Interviewer: The starting design is an antibody Fv against LiaF, a cell wall-active antibiotics response protein from Enterococcus cecorum.

Target: MAKKNIIMVQTKEPSEEKEFISKKSYIGTQMIGNEVFEFDDINLTIFVGDSIIDLGNTILPKGKNVIVLRKGFGRTRILVPHGIQIDILHEAFRGEFHFQQYHYSLNAEEVKIHDMKYAESERKIKIISNVIMGDLEVIRV

Starting design: VH: EVQLVESGGGLVQPGGSLRLSCAASGFTLSSYYMHWVRQAPGKGLEWVAYISRSGSFTYYADSVKGRFTISADTSKNTAYLQMNSLRAEDTAVYYCARLPYFDYDSDEPYWGQGTLVTVSS VL: DIQMTQSPSSLSASVGDRVTITCRASQSIYYFLAWYQQKPGKAPKLLIYSASNLHSGVPSRFSGSRSGTDFTLTISSLQPEDFATYYCQQYGYLRVTFGQGTKVEIK

Folding the sequences together gives this model.
């Protein structure tokens, strides 16, 4: 039985600061939202590989929206439009986590991010991620 | 008041077919994932299938995949389980259920009363 | 698939005993774990959701806890109406799974 540290953050308001983001995709990267699509819950299970999920190319329905990600090895980038309230549960044995100003090097740790107005929001997304070794980057765009 | 009422169970021979119905009242069925869960006599609960809110995605336990089909009719607020190529090991009480969905509705599960399916020569 | 290993499969206990039932998830499910009570001929009844939250109307002698992927249901002082079968159910994944069940019997 392993004890896990839980990093808990409740954000007051979504950051309005825009981050510069390289648009370069690695060859072999799994892409969701590389073109316009109709959103439904995303359930992604990958042993090895990099992934990009671009929610900028869809309109989230009002209400309950979920991304479930389970990955062995690799990096994941999730692009979330401004104005969307975000809840993140993320666990990694080893890897970097990035969301706004929050950056953590994880070592068998959980990260819990919760936007203050998530419960009241009409448009929101819950991201539930478990990775053995790899980075998770959630970016407001 | 929320209710789920299963019907369509009965005695059937191996290789036969049955269609179970789950009539929902007190809520809009297409707002929730709907599940079928079965329980063989004296045994534990076994998840069978779900259908997504939109009806676009269905998923099945390996033990029933290819033989069972979950569906829903939003105009009748009713979910269905079409069971084909029935086997003796499919004998069970079949429940339809609205189960917890992450943090959204985790405290609001509802189960029907169950309908018995007996597969016997 | 996420497997839920529930133990023990059965236990005998007396009224007033402290009873502990465990479930282990094969992978992380965070806190998305429900506990149900089932009596013969009846559908399962929710006791605990989100690993540790008591469902409305459930007596306070029931409690749940989580340590990583290990989950525990505790009945602090067993009552006559608590003799039943108990199931854990994970919902940290779109496909849900149940533990094998624990039958709690009168000693």
């Amino acid at each position: 039985m392993a004890k896990k540290n839980i990093i808990m953050v409740q954000t007051k308001e979504p950051s309005e600061e825009k981050e510069f983001i390289s648009k370069k995709s690695y060859i072999g990267t799994q892409m969701i939202g590389n073109e316009v699509f109709e959103f439904d819950d995303i359930n992604l299970t990958i042993f090895v590989g990099d992934s990009i999920i671009d929610l900028g190319n869809t309109i989230l329905p009002k209400g309950k929206n979920v991304i479930v990600l389970r990955k062995g090895f690799g990096r994941t980038r999730i692009l979330v439009p401004h104005g969307i309230q975000i809840d993140i549960l993320h666990e990694a044995f080893r890897g970097e986590f990035h969301f706004q100003q929050y950056h953590y090097s994880l070592n068998a740790e959980e990260v819990k991010i919760h936007d203050m107005k998530y419960a009241e929001s009409e448009r929101k997304i819950k991201i539930i991620s478990n990775v053995i070794m790899g980075d998770l980057e959630v970016i407001r765009v | 008041e929320v209710q789920l009422v299963e019907s369509g169970g009965g005695l059937v021979q191996p290789g036969g077919s049955l269609r179970l119905s789950c009539a929902a009242s007190g809520f809009t069925l297409s707002s929730y994932y709907m599940h079928w869960v079965r329980q063989a006599p004296g045994k534990g609960l076994e998840w069978v299938a779900y259908i997504s809110r939109s009806g676009s995605f269905t998923y099945y336990a390996d033990s029933v995949k290819g033989r069972f089909t979950i569906s829903a009719d939003t105009s009748k607020n009713t979910a269905y389980l079409q069971m084909n190529s029935l086997r003796a090991e499919d004998t069970a009480v079949y429940y339809c259920a609205r189960l917890p969905y992450f943090d959204y509705d985790s405290d609001e599960p509802y189960w029907g009363q169950g309908t018995l399916v007996t597969v016997s020569s | 698939d996420i497997q839920m290993t529930q133990s023990p499969s059965s236990l005998s206990a007396s009224v007033g005993d402290r009873v502990t039932i465990t479930c282990r998830a094969s992978q992380s499910i965070y806190y998305f774990l429900a506990w149900y009570q089932q009596k013969p001929g009846k559908a399962p009844k929710l006791l605990i959701y989100s690993a540790s939250n008591l469902h409305s109307g459930v007596p306070s002698r029931f409690s749940g806890s989580r340590s990583g992927t290990d989950f525990t249901l505790t009945i602090s002082s067993l009552q006559p109406e608590d003799f039943a079968t108990y199931y854990c159910q994970q919902y940290g994944y779109l496909r849900v799974t149940f533990g094998q069940g624990t039958k709690v019997e009168i000693k």

How does it sit?

Designer: The heavy chain meets the target's D40, D41 and K64 loops and neighbouring strands, while the light chain covers strand residues including R70, L89 and I128. Numbering is sequential along each chain; binder residues are marked heavy or light, and the rest are the target's. All structures and binding effects are computed, not measured, and may be mistaken.

Interviewer: In CDR-H3, heavy Y101 hydrogen-bonds to D41 and rests on V66; heavy D103 pairs with K126 near the like-charged D87. What happens to binding with heavy Y101F/D103N?

Designer: It is predicted to weaken sharply, with no reliable pose. A hydroxyl and a charge disappear together, so either could be responsible.

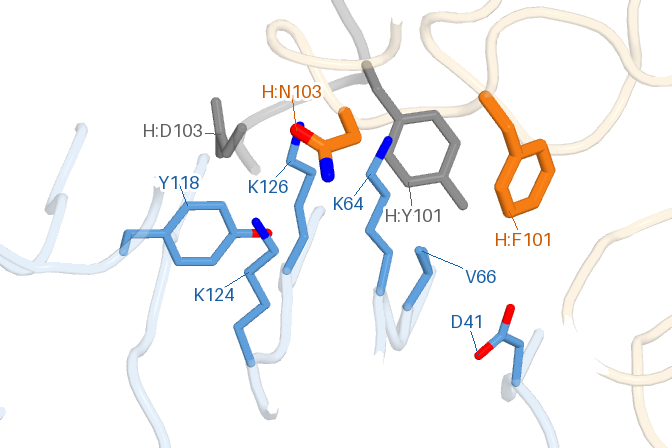
Heavy Y101F/D103N near D41, V66 and K126, with old side chains gray, new ones orange and target residues blue. Only one of the repeated predictions is pictured each time, with dashes for its possible hydrogen bonds; the text goes by what most predictions agree on, which may be fewer bonds.

Interviewer: Heavy Y33, in CDR-H1, also hydrogen-bonds to D41. How does heavy Y33F change predicted affinity?

Designer: It falls steeply, and the placement becomes uncertain. Only the hydroxyl is removed, suggesting that D41 needs this donor.

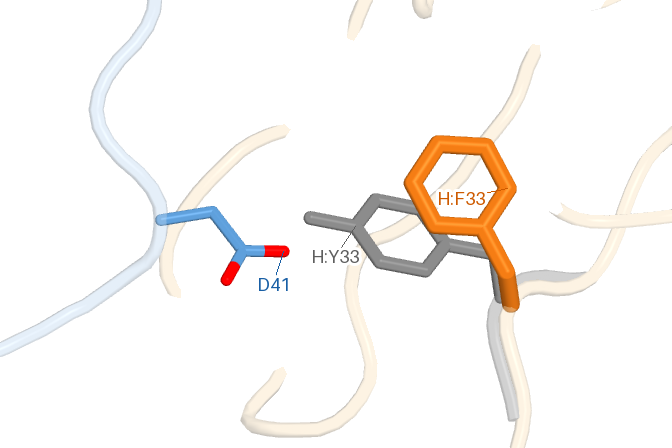
Heavy Y33F near D41, laid onto the baseline pose.

Interviewer: Light Y30, in CDR-L1, lies against L89, H90, E91, E110 and I128, bonding to the backbone of L89, E91 and S129. How would a version with light Y30E compare?

Designer: Much lower predicted affinity, without a trustworthy pose. Glutamate gives up the ring and probably clashes in charge with E91 and E110.

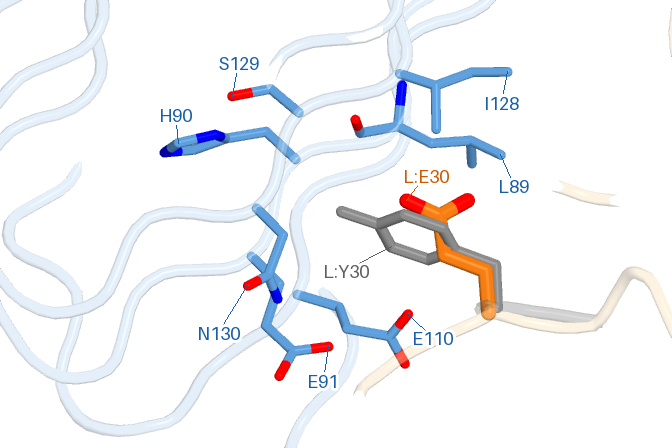
Light Y30E near L89, E91 and E110, laid onto the baseline pose.

Interviewer: And if that tyrosine takes a positive charge, with light Y30R?

Designer: Modelled binding is again far weaker, with no settled pose. Both charges fare badly, which points to the missing ring.

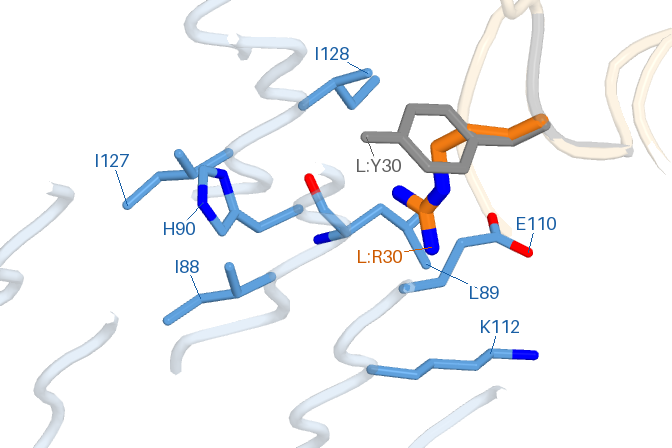
Light Y30R near L89, E110 and I128, laid onto the baseline pose.

Interviewer: Heavy R53, in CDR-H2, salt-bridges D41 and bonds to the K64 backbone. Describe the effect of heavy R53D.

Designer: Predicted affinity plunges, and no dependable pose emerges. An acid facing D40 and D41 likely turns attraction into repulsion.

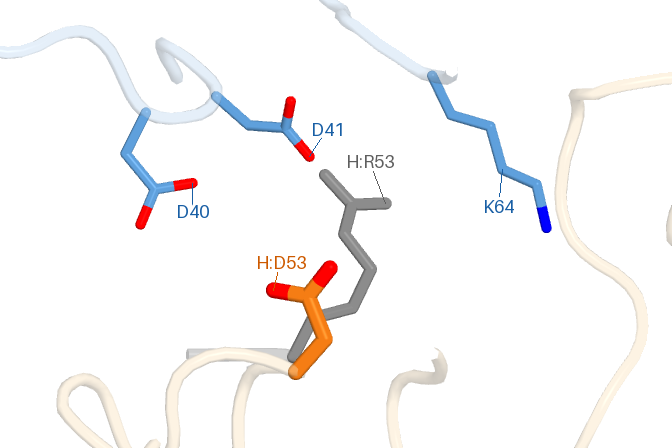
Heavy R53D near D40, D41 and K64, laid onto the baseline pose.

Interviewer: Light S28, in CDR-L1, hydrogen-bonds to E91 and, through its backbone, to R70. How would light S28I compare?

Designer: Far lower expected affinity, with the pose in doubt. Isoleucine lacks the hydroxyl and may crowd this polar spot.

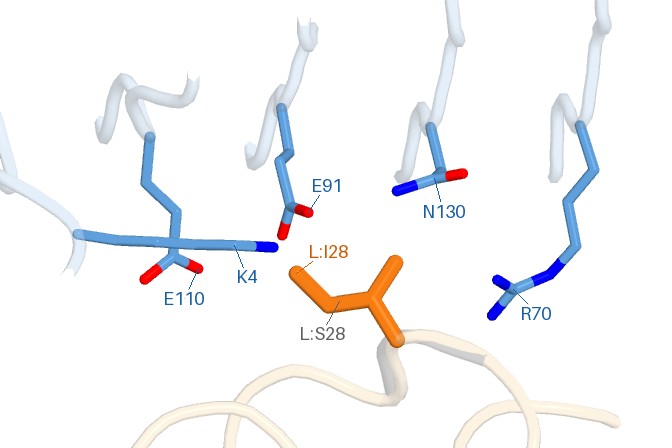
Light S28I near R70 and E91, laid onto the baseline pose.

Interviewer: Back to heavy R53 and its hold on D41 and K64. What happens with heavy R53N?

Designer: Predicted binding gets much weaker, again without a clear pose. Even a neutral replacement suffers, so arginine's charge or reach probably matters.

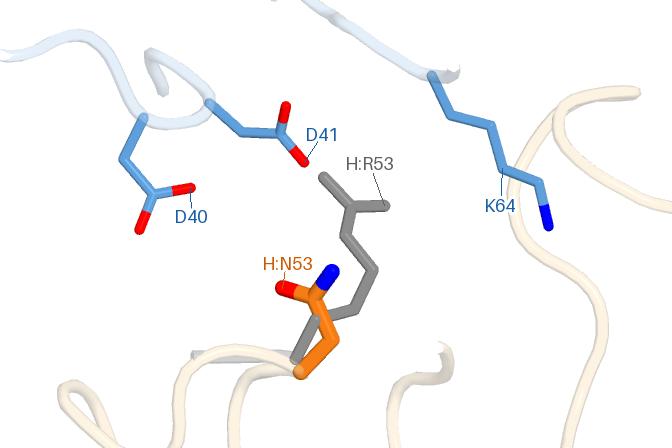
Heavy R53N near D40, D41 and K64, laid onto the baseline pose.

Interviewer: Heavy D105 salt-bridges K64, and light Y93, in CDR-L3, leans on R70. What does heavy D105L with light Y93D do?

Designer: Predicted affinity drops a long way, leaving no credible pose. Losing the K64 bridge is a plausible cause, but this step cannot separate the substitutions.

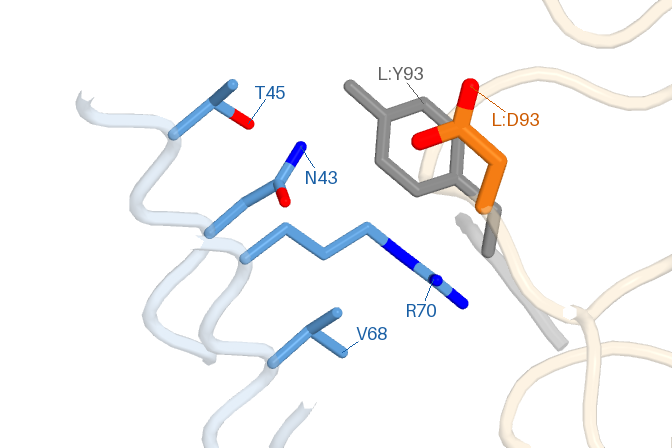
Light Y93D near N43 and R70, laid onto the baseline pose.

Interviewer: Heavy S52, in CDR-H2, has no lasting target contact. How would heavy S52R compare?

Designer: Higher predicted affinity, making it the new baseline. Heavy R52 bonds to the K64 backbone and takes over the D41 salt bridge from heavy R53, while heavy F57 settles against D41. Another long, positive side chain seems to suit this acidic loop.

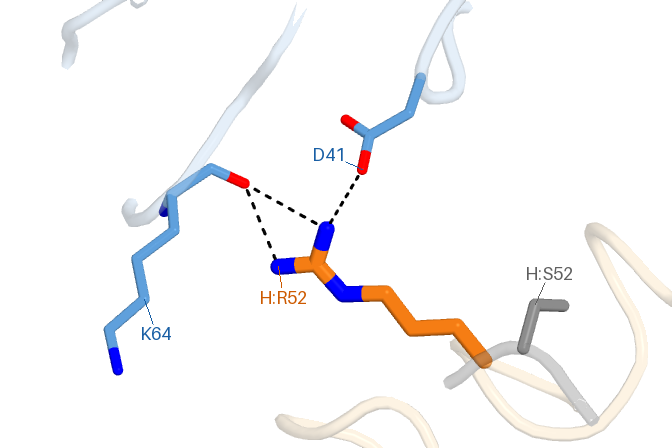
Heavy S52R with D41 and K64.

Interviewer: Heavy Y59 also has no consistent target partner. What happens with heavy Y59H?

Designer: Binding is predicted to weaken greatly, and the pose becomes unreliable. The contacts don't explain it.

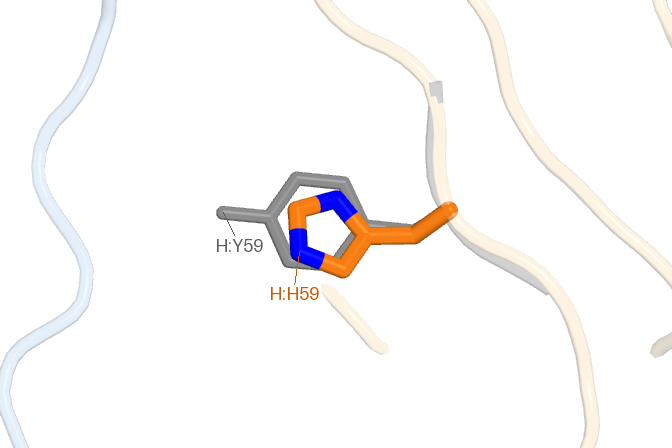
Heavy Y59H laid onto the baseline pose, with no target residue close enough to draw.

Interviewer: Heavy Y104 nestles against K64, V66, Y118 and K126, hydrogen-bonding to Y118 and the N65 backbone. Describe the effect of heavy Y104F.

Designer: Predicted affinity falls heavily, with no convincing pose. The ring remains, so the hydroxyl probably anchors this part of CDR-H3.

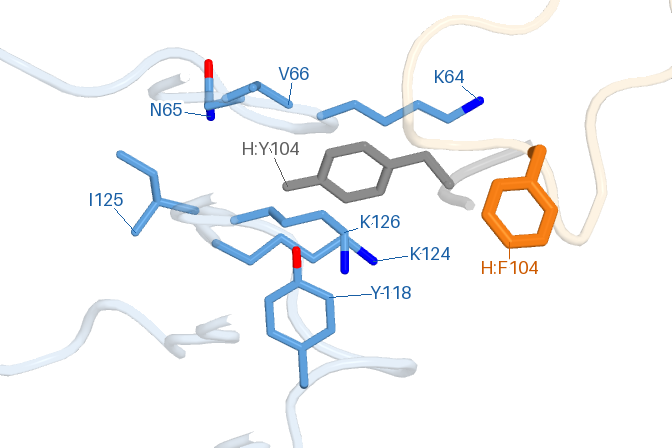
Heavy Y104F near N65, V66 and Y118, laid onto the baseline pose.

Interviewer: Light Y93 now both touches and hydrogen-bonds to R70. How would light Y93D alone compare?

Designer: Higher predicted affinity, and it joins the baseline. The aspartate salt-bridges R70 and hydrogen-bonds to N43, likely a better match for this polar patch. The pose shifts, taking heavy F57 off D41 and bringing heavy D103 near D87. This casts suspicion on heavy D105L in the earlier pair, though the baseline was different.

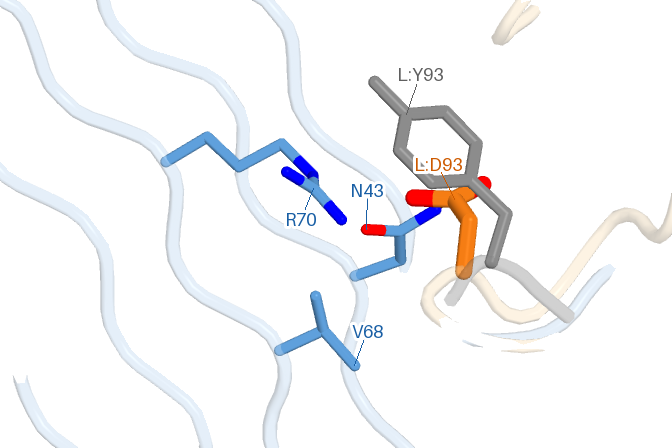
Light Y93D with N43 and R70, the old binder laid onto the new pose.

Interviewer: Heavy R53 now pairs with D40, touches P61 and bonds to N65; light Y30 still lies by L89 and I128. What happens with heavy R53G and light Y30T?

Designer: Modelled binding gets far weaker. The glycine holds nothing, and the threonine retains just L89. Light S28 gains N130, and light R66 trades E110 for E91. Either shortened side chain could account for the drop.

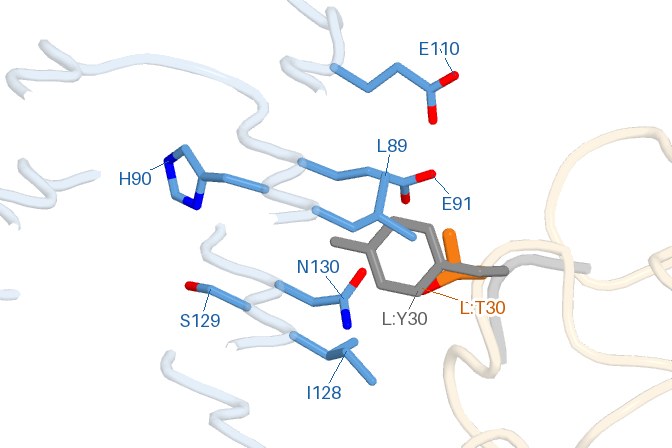
Light Y30T with L89, E91 and I128.

Interviewer: Light F32 sits on L89 and I128. How does light F32I change predicted affinity?

Designer: It falls. Isoleucine only grazes L89, K126 and I128, and the binder shifts. CDR-H3 finds new polar contacts with K64 and Y118, but heavy Y104 loses K64, N65 and V66. The broad ring apparently helps seat both chains.

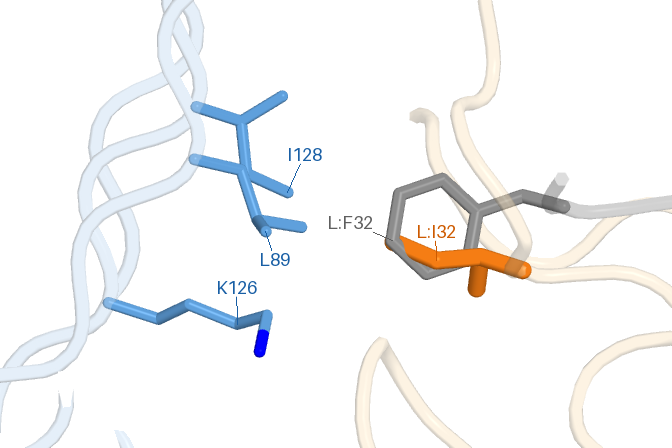
Light F32I with L89, K126 and I128.

Interviewer: Heavy R52 now bridges D40 and D41 and bonds to the K64 backbone; heavy T58 bonds to the backbone of E16 and K18. How would heavy R52S/T58Q compare?

Designer: Comparable predicted affinity, so the baseline stays. The serine bonds to D40, and the glutamine finds no regular partner. Heavy R53 leaves P61 and N65 to reclaim D41, and heavy S54 bonds to D40, which may compensate.

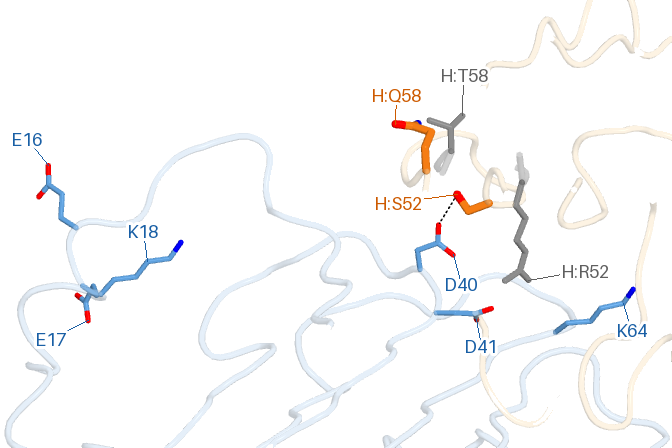
Heavy R52S/T58Q with E16, K18, D40 and D41.

Interviewer: Heavy Y59 now touches E19, and light Y30 keeps its packing and its bonds to the E91 and S129 backbone. What happens with heavy Y59H and light Y30F?

Designer: Predicted binding improves, and both enter the baseline. The histidine makes no sustained contact. The phenylalanine gives up the hydrogen bonds but covers L89, H90, E91, E110, I128 and S129, suggesting the ring matters more than the hydroxyl. Neither substitution can take sole credit, although heavy Y59H alone fared badly on an earlier baseline.

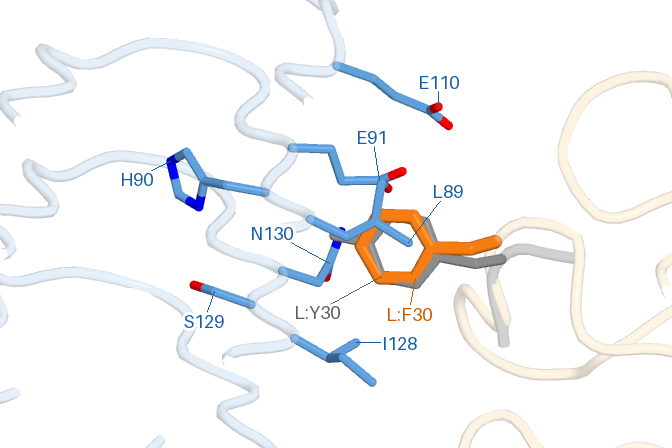
Light Y30F with L89, H90, E91 and I128.

Interviewer: Light F30 covers that patch, while heavy R53 holds D40, P61 and N65. Describe the effect of heavy R53G with light F30L.

Designer: Predicted affinity falls sharply. The glycine loses those partners, and the leucine reaches only L89, E91 and N130. The pose moves, bringing heavy Y50, F57 and H59 against the target's F20, P61 and E19, while light S28 loses its E91 bond. Either the missing arginine or the missing ring could be to blame.

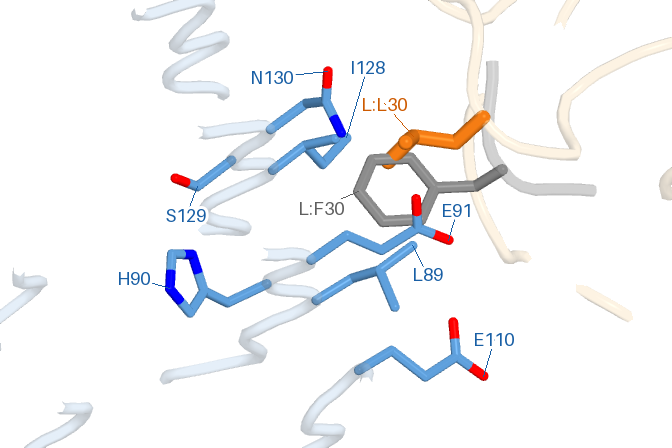
Light F30L with L89, E91 and N130.

Interviewer: Which design comes out best overall?

Designer: The one carrying heavy S52R/Y59H and light Y30F/Y93D. It is predicted to bind far better than the start, with a confidently modelled interface.

Final design: VH: EVQLVESGGGLVQPGGSLRLSCAASGFTLSSYYMHWVRQAPGKGLEWVAYIRRSGSFTHYADSVKGRFTISADTSKNTAYLQMNSLRAEDTAVYYCARLPYFDYDSDEPYWGQGTLVTVSS VL: DIQMTQSPSSLSASVGDRVTITCRASQSIFYFLAWYQQKPGKAPKLLIYSASNLHSGVPSRFSGSRSGTDFTLTISSLQPEDFATYYCQQYGDLRVTFGQGTKVEIK

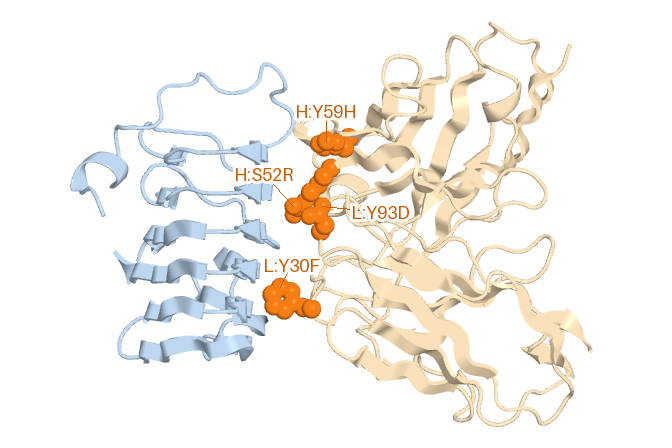
The whole final complex, target pale blue and binder pale orange, with side chains that differ from the start as orange spheres.

Interviewer: What does this target want from a binder?

Designer: Around D40 and D41, the predictions favor positive charge and hydrogen-bond donors: arginine at heavy 53 and tyrosine at heavy 33. Arginine at heavy 52 helps, though it seems replaceable once the pose shifts. Heavy 104 needs its tyrosine hydroxyl for N65 and Y118. Heavy Y101, D103 and D105 look worth keeping, but were changed only in pairs.

On the light chain, they favor aromatic rings at 30 and 32 over L89 and I128, serine at 28 beside E91, and aspartate at 93 facing R70 and N43. They argue against charged or smaller side chains in place of those rings, bulk at light 28, shortening heavy R53, and removing the hydroxyl from heavy Y33 or Y104.